Engineer: This site on a transporter from Gammaproteobacteria mixes lysines and polar helix residues with a glycine-containing loop. How does an antibody grip a surface that offers so much charge and so little hydrophobic bulk?

The target is: MAQSDVTKEEKYAGIEITVNVNQASAQELADLLSGVGIKKAEAIIEYRKQNGDFKNADDLVNVKGIGSATLEKNRERIEL

The starting Fv is: VH: DVQLQESGPGLVKPSQSLSLTCTVTGYSITSVAFWNWIRQFPGNELEWMGYINSVGYTLYNPSLKSRISITRDTSKNQFFLQLNPVTTEDTATYYCARDTNDNDGFDYWGQGTLVTVSA VL: DIKMTQSPSLMSASPGEKVTMTCSASSSIDYVYWYQQKPRSSPKPWIYLTSNLASGVPARFSGSGSGTSYSLTISSMEAEDAATYYCQQDDGIIMTFGAGTKLEIK

Modelled complex:
Amino acid sequence: MAQSDVTKEEKYAGIEITVNVNQASAQELADLLSGVGIKKAEAIIEYRKQNGDFKNADDLVNVKGIGSATLEKNRERIEL
Amino acid sequence: DVQLQESGPGLVKPSQSLSLTCTVTGYSITSVAFWNWIRQFPGNELEWMGYINSVGYTLYNPSLKSRISITRDTSKNQFFLQLNPVTTEDTATYYCARDTNDNDGFDYWGQGTLVTVSA
Amino acid sequence: DIKMTQSPSLMSASPGEKVTMTCSASSSIDYVYWYQQKPRSSPKPWIYLTSNLASGVPARFSGSGSGTSYSLTISSMEAEDAATYYCQQDDGIIMTFGAGTKLEIK
Repeated sequence: MAQSDVTKEEKYAGIEITVNVNQASAQELADLLSGVGIKKAEAIIEYRKQNGDFKNADDLVNVKGIGSATLEKNRERIEL
Repeated sequence: DVQLQESGPGLVKPSQSLSLTCTVTGYSITSVAFWNWIRQFPGNELEWMGYINSVGYTLYNPSLKSRISITRDTSKNQFFLQLNPVTTEDTATYYCARDTNDNDGFDYWGQGTLVTVSA
Repeated sequence: DIKMTQSPSLMSASPGEKVTMTCSASSSIDYVYWYQQKPRSSPKPWIYLTSNLASGVPARFSGSGSGTSYSLTISSMEAEDAATYYCQQDDGIIMTFGAGTKLEIK
């Protein structure tokens, strides 16, 4: 129970919402990916700018700060 | 069983290039990880220099960006540091180190190699 | 760049004393790492993600903190704890170390 209205997980519970990791802004990634704050989202953007589009969700673990636990938590929400 | 070992010349003249090799055993450098160079100056201060990751993406400390290059040879399971040109201020012990997103920060370090930059 | 400031730079403690050293960040960070280094050796991972002990680290060590202020504590000093301790931050882009706290046994 967050000090704000709801946590990110609670807000999207039971709703299948996805985010395109090759098109989304840093703010959209931070809003929609659990365990991904604005700094980690910016790291995703920077990686994508320099390395090109992600080819699959597993490629996100090549971004500093996105570990396998974070990836598995969000796998259903990730589109390419 | 992951081991990292630095090698290369211990003495380099100013204005020349410093080149070091890190040899990795017990883990493929193409498996998910970040392969770093870190140096320790004579006053014991540590400086992160940069990394190359499992797919060849590099990131450098901005203080070194115009002088540093990190490359790899996946067939030999090695990654390399080139720093060019060097000055006496680059005298330090150079470490290679592994980091992963799922672990204890820099979890494996080489034993370090002293590089002296002297005329 | 986030600057990491460690305090004190040098301290000593007798066996059995409680030891606390600090690490301050120039802007808010999520966590710190700590490394122990003894002479002629490479740094060893010691505490990760602020409060988790690395493998083999004695239970007398603990880490705490948040925001810009972090600490490493030894509940009861042992002679083997004499070393230099470095804190380190990782903001996903740049990694920086503190200058270290040298801890000596009295």

Analyst: It has to replace the water around those polar groups with suitable partners. The site spans helical target residues between K39 and N62 and the loop from V63 to G67. Numbering runs sequentially along each chain, without an antibody numbering scheme. Every structure and binding outcome here is computed, and none is measured.

Engineer: Should light G92Y, in CDR-L3, go into the affinity-maturation round?

Analyst: Yes, it is predicted to boost binding greatly. The glycine only grazes target K64, whereas tyrosine lies against K39, K40, K64 and G65. Lysines have long hydrocarbon stems, which probably make a good bed for an aromatic ring. This mutant becomes the incumbent, the design to beat.

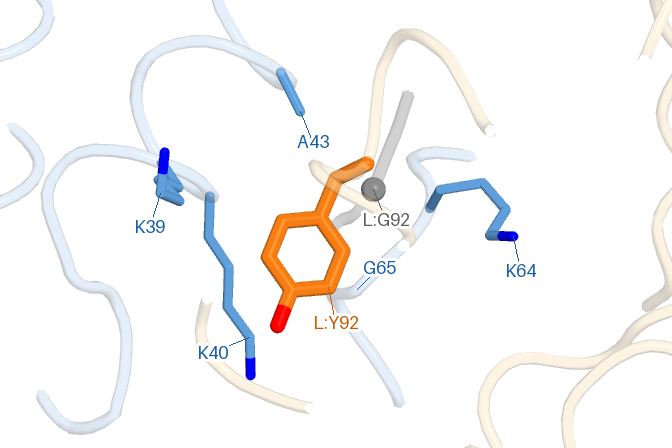
Light G92Y near target K39, K40, K64 and G65, with the old side chain gray, the new one orange and target residues blue. Throughout, dashed lines are the polar contacts of just the one model drawn; the discussion ignores those that don't recur across predictions.

Engineer: I need a binder at least as good as the incumbent. Does heavy F34L, in CDR-H1, clear that bar?

Analyst: No, its predicted binding falls far short. Phenylalanine covers target N62, V63 and K64, but leucine reaches only K64, and heavy N101 loses touch with target G65. A broad, flat ring seems to fit this stretch better than a branched chain.

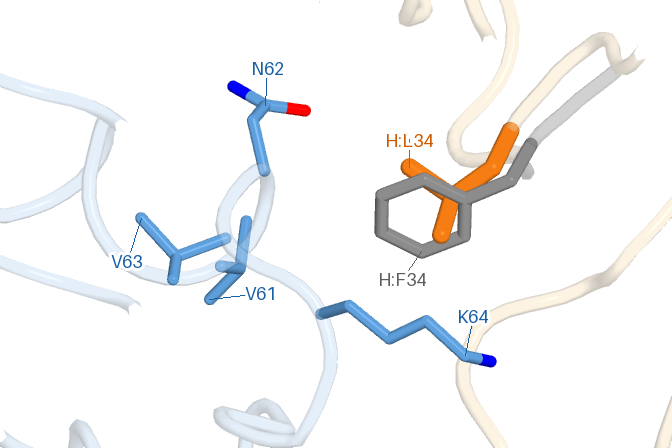
Heavy F34L beside target N62, V63 and K64.

Engineer: Suppose I say light I94T would impair recognition. True?

Analyst: Not true, predicted recognition stays steady. Neither side chain at this CDR-L3 position makes lasting contact with the target, which may be why added polarity matters little. The incumbent stays.

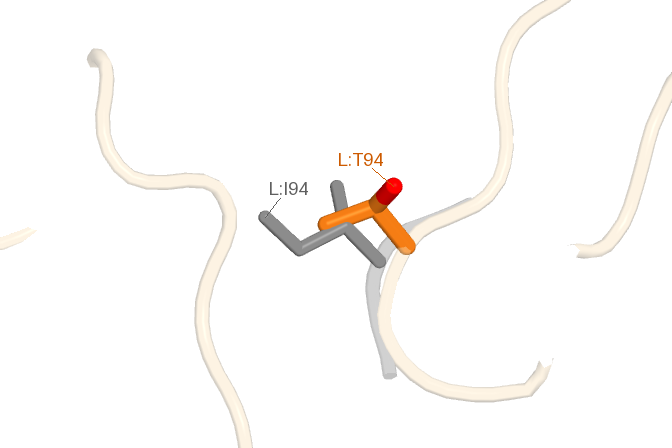
Light I94T, with no target residue close enough to draw.

Engineer: Is heavy N101T, in CDR-H3, one to take into maturation?

Analyst: No, it is predicted to undermine binding. Asparagine hydrogen-bonds to the backbone of target V61, V63, G65 and I66, while threonine merely brushes V61 and G67. Heavy S54 also loses its hydrogen bond to target N62. An amide both donates and accepts, and threonine's shorter hydroxyl arm probably cannot reproduce that network.

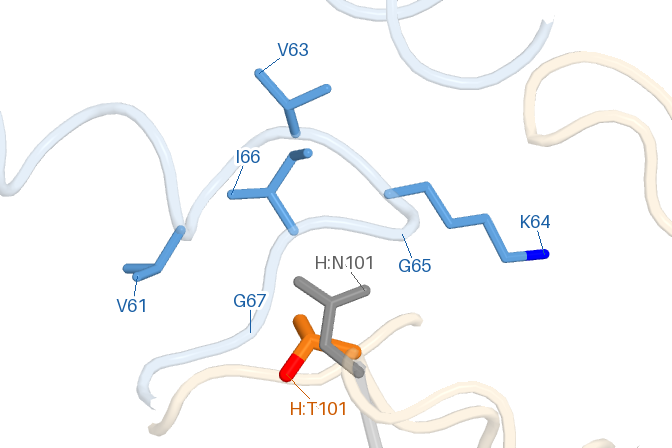
Heavy N101T beside target V61 and the V63 to G67 loop.

Engineer: Does heavy L59V, in CDR-H2, at least equal the incumbent?

Analyst: Yes, the two match in the predictions. Leucine rests on target Q50 and the shorter valine loses that contact, but heavy Y57 picks up Q50, perhaps compensating. With no clear gain, the substitution is left out.

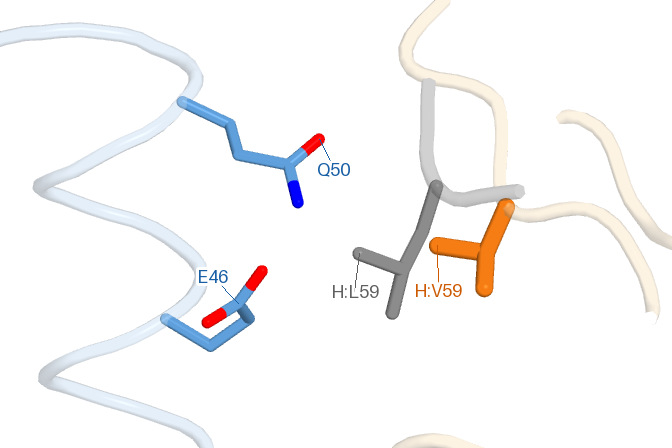
Heavy L59V near target E46 and Q50.

Engineer: Light I29F, in CDR-L1, would impair recognition. True or not?

Analyst: True, predicted recognition suffers. Both residues only skim target K39, so the contacts do not explain the loss. The larger ring might disturb the shape of its own loop.

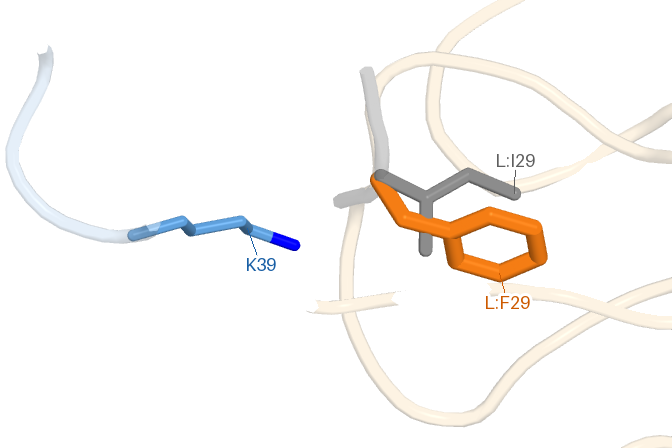
Light I29F near target K39.

Engineer: Should heavy F34L, heavy Y60S and light I29M go forward together?

Analyst: No, the combination is expected to weaken binding. Leucine again gives up target N62 and V63. Heavy position 60 stays at the fringe of target Q50, and light position 29 at the fringe of K39. Losing the ring is a plausible cause, given F34L alone, but the other substitutions cannot be judged separately.

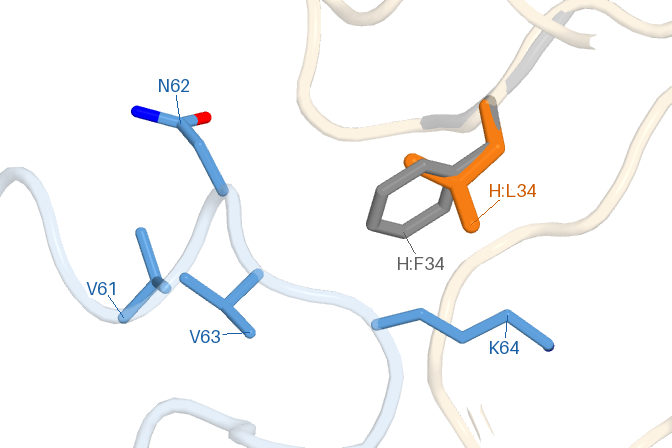
Heavy F34L beside target N62, V63 and K64.

Engineer: Does heavy N101E meet the incumbent's standard?

Analyst: No, its predicted binding falls short. Glutamate touches target G67 and hydrogen-bonds to S68, but abandons asparagine's bonds to the V61, V63, G65 and I66 backbone. A carboxylate cannot donate to backbone carbonyls. Together with the threonine result, this suggests the loop needs an amide of just this reach.

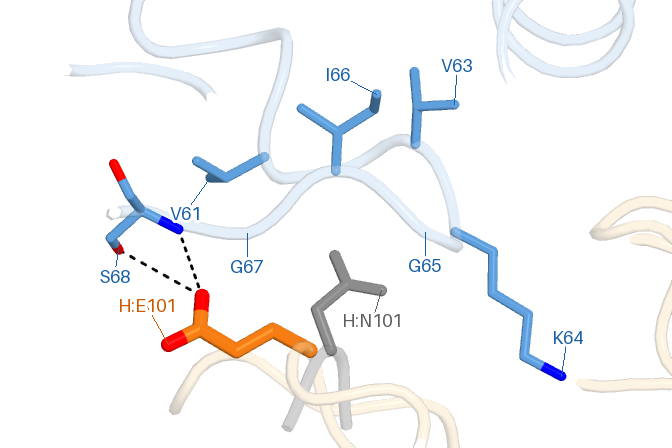
Heavy N101E beside the target's V63 to G67 loop and S68.

Engineer: Combining heavy V32K, heavy T58E and light I93T would impair recognition. True?

Analyst: Not true, recognition is predicted to improve. In CDR-H1, valine scarcely meets target V61, while lysine lies against it and hydrogen-bonds to S68. In CDR-H2, glutamate remains peripheral to target Q50. In CDR-L3, threonine keeps target A43 but gives up isoleucine's contacts with E42 and E46. This mutant alone cannot apportion the credit, and all three substitutions enter the new incumbent.

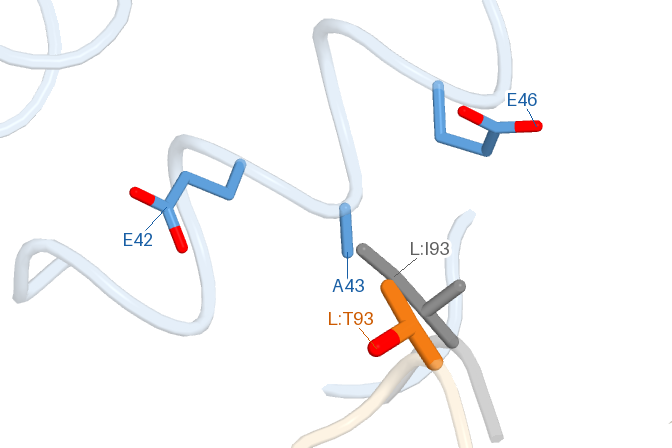
Light I93T near target E42, A43 and E46.

Engineer: Does heavy D104Y, in CDR-H3, belong in the maturation round?

Analyst: It is optional, as predicted binding is about the same. Neither residue holds a steady target contact. Heavy N101 loses some packing against target G65 and I66, apparently at little cost. The incumbent keeps aspartate.

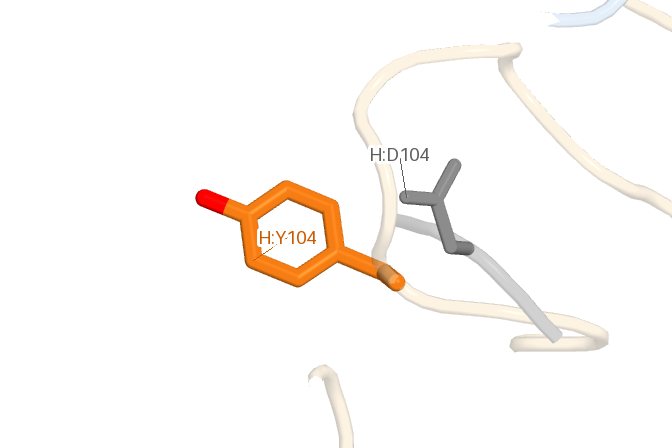
Heavy D104Y, with no target residue close enough to draw.

Engineer: If heavy E58T restores the original threonine, does that mutant clear the bar?

Analyst: No, it falls far short in the predictions. This isolates E58 as important to the incumbent, yet either residue only grazes target Q50, so the contacts give no explanation. Longer-range electrostatics or an effect on CDR-H2 shape is possible.

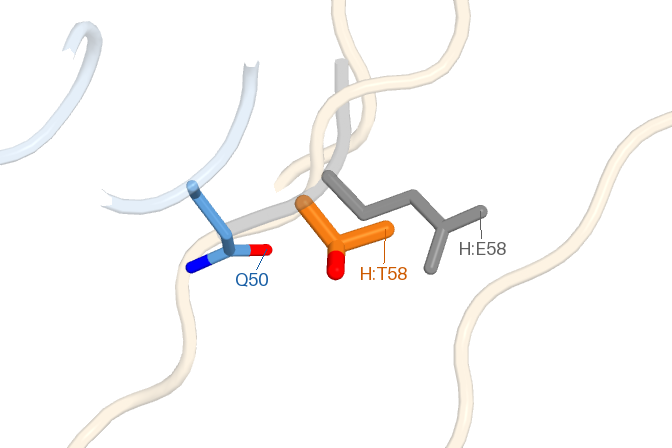
Heavy E58T near target Q50.

Engineer: Is it true that heavy V55L, in CDR-H2, would impair recognition?

Analyst: True, and the predicted loss is large. Both side chains sit against target N62, so no missing contact accounts for it. Valine's compact, beta-branched shape may suit this spot better than leucine's longer one.

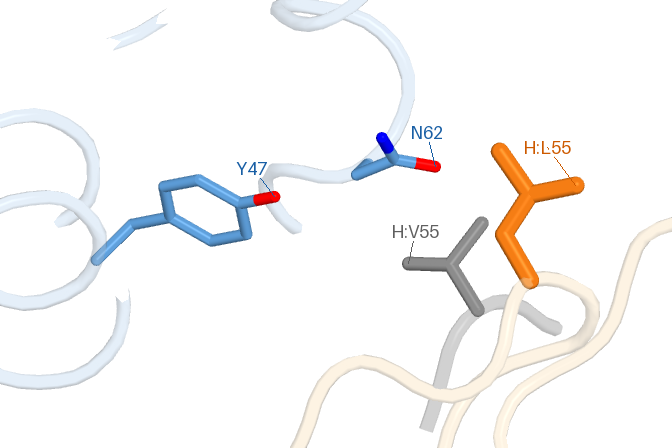
Heavy V55L near target Y47 and N62.

Engineer: Should light Y92L go into maturation?

Analyst: No, it is predicted to reduce binding. Leucine keeps target K39, K40 and K64 but misses G65, and heavy N101 loses its packing on G65, I66 and G67. With glycine also faring worse, the inference is that tyrosine's ring both covers the lysines and helps seat the target loop.

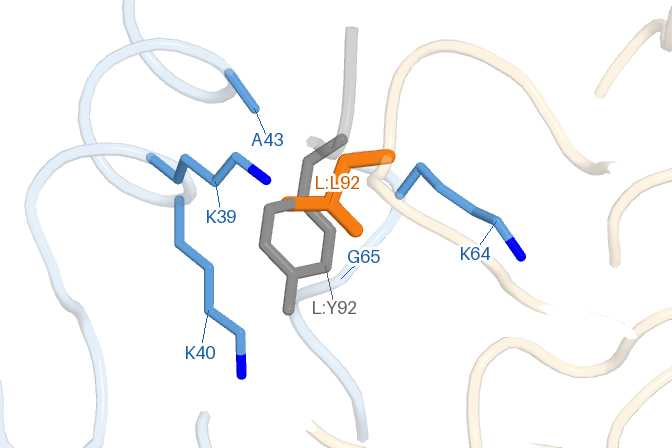
Light Y92L near target K39, K40, K64 and G65.

Engineer: Is heavy D99A, in CDR-H3, at least as good as the incumbent?

Analyst: Yes, it is predicted to surpass it. Aspartate forms a salt bridge with target K64, which alanine hardly touches. However, the heavy D104 backbone now hydrogen-bonds to K64, heavy F34 regains target N62, and heavy K32 switches its hydrogen bond from target S68 to N62. Light D90 still pairs with K64, so a second acid may cost more in shed water than it returns. This mutant is the new incumbent.

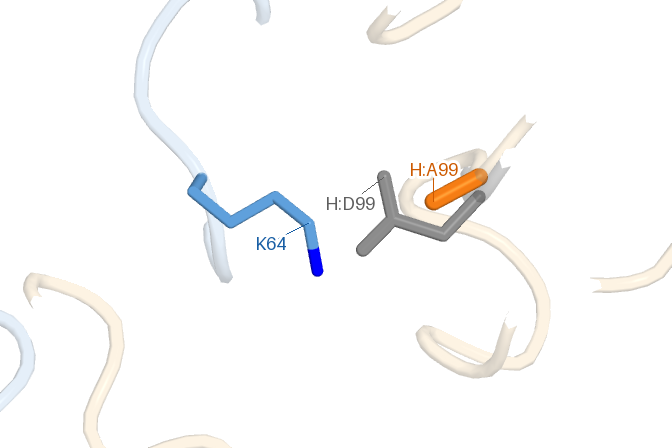
Heavy D99A beside target K64.

Engineer: Heavy F34Q, heavy T100L and light T93V together would impair recognition. True?

Analyst: True, predicted recognition drops sharply, and no reliable bound arrangement emerges. In the incumbent, heavy F34 covers target N62 to K64, light T93 touches A43, and heavy T100 in CDR-H3 has no stable contact. Removing the ring is a reasonable suspect, but nothing separates the substitutions, and their new contacts cannot be read.

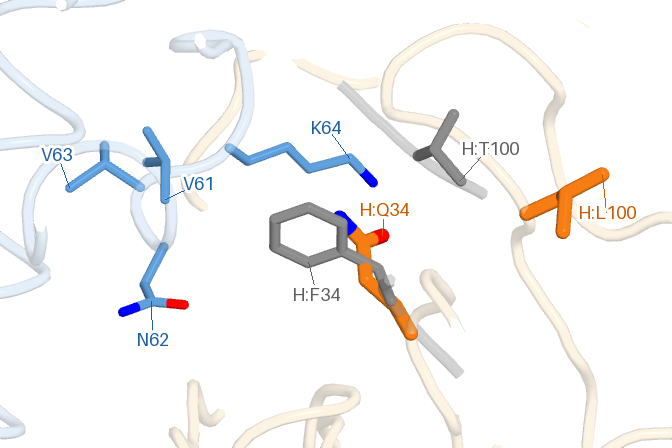
Heavy F34Q and T100L with target V61, N62, V63 and K64.

Engineer: Should heavy V55P be taken into maturation?

Analyst: No, it is expected to undermine binding. Proline still meets target N62, while heavy Y57 shifts from target Q50 to N51. Proline restricts the backbone and may reshape CDR-H2. As with leucine, touching N62 appears insufficient without valine's particular geometry.

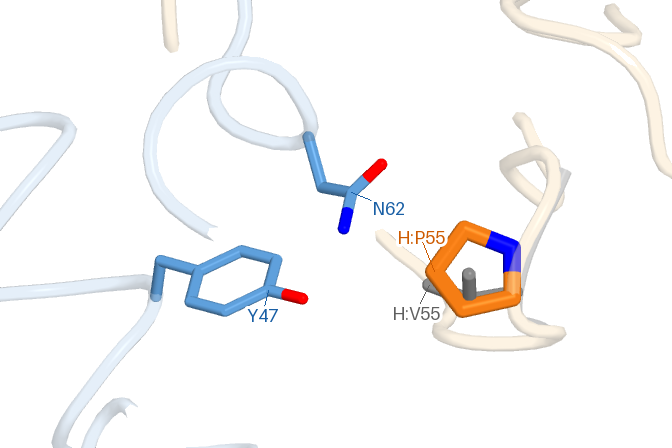
Heavy V55P near target Y47 and N62.

Engineer: Which design comes out best overall?

Analyst: The one carrying heavy V32K, T58E and D99A with light G92Y and I93T. It is predicted to bind far better than the start, and its interface is modelled with confidence.

Its sequence is: VH: DVQLQESGPGLVKPSQSLSLTCTVTGYSITSKAFWNWIRQFPGNELEWMGYINSVGYELYNPSLKSRISITRDTSKNQFFLQLNPVTTEDTATYYCARATNDNDGFDYWGQGTLVTVSA VL: DIKMTQSPSLMSASPGEKVTMTCSASSSIDYVYWYQQKPRSSPKPWIYLTSNLASGVPARFSGSGSGTSYSLTISSMEAEDAATYYCQQDDYTIMTFGAGTKLEIK

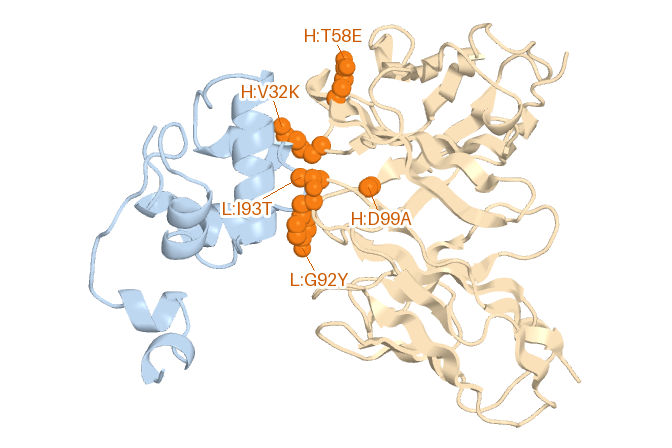
The final complex, with the target pale blue, the binder pale orange and side chains that differ from the start as orange spheres.

Engineer: So what does this target want from a binder?

Analyst: The predictions favor a grip centered on target V61 to G67. That means asparagine at heavy 101 to bond with the backbone, phenylalanine at heavy 34 across N62 to K64, and tyrosine at light 92 against the lysines and G65. Target K64 appears well served by the acid at light 90, with a small, neutral alanine at heavy 99.

Around that core, they favor compact valine at heavy 55 and glutamate at heavy 58, although contacts leave the latter unexplained. Heavy K32 and light T93 belong to the best design without individual proof of benefit. Light 94, heavy 59 and heavy 104 tolerate the substitutions tried. The predictions argue against trading either key ring for leucine, replacing the heavy 101 amide, putting leucine or proline at heavy 55, placing phenylalanine at light 29, or assuming that every salt bridge helps.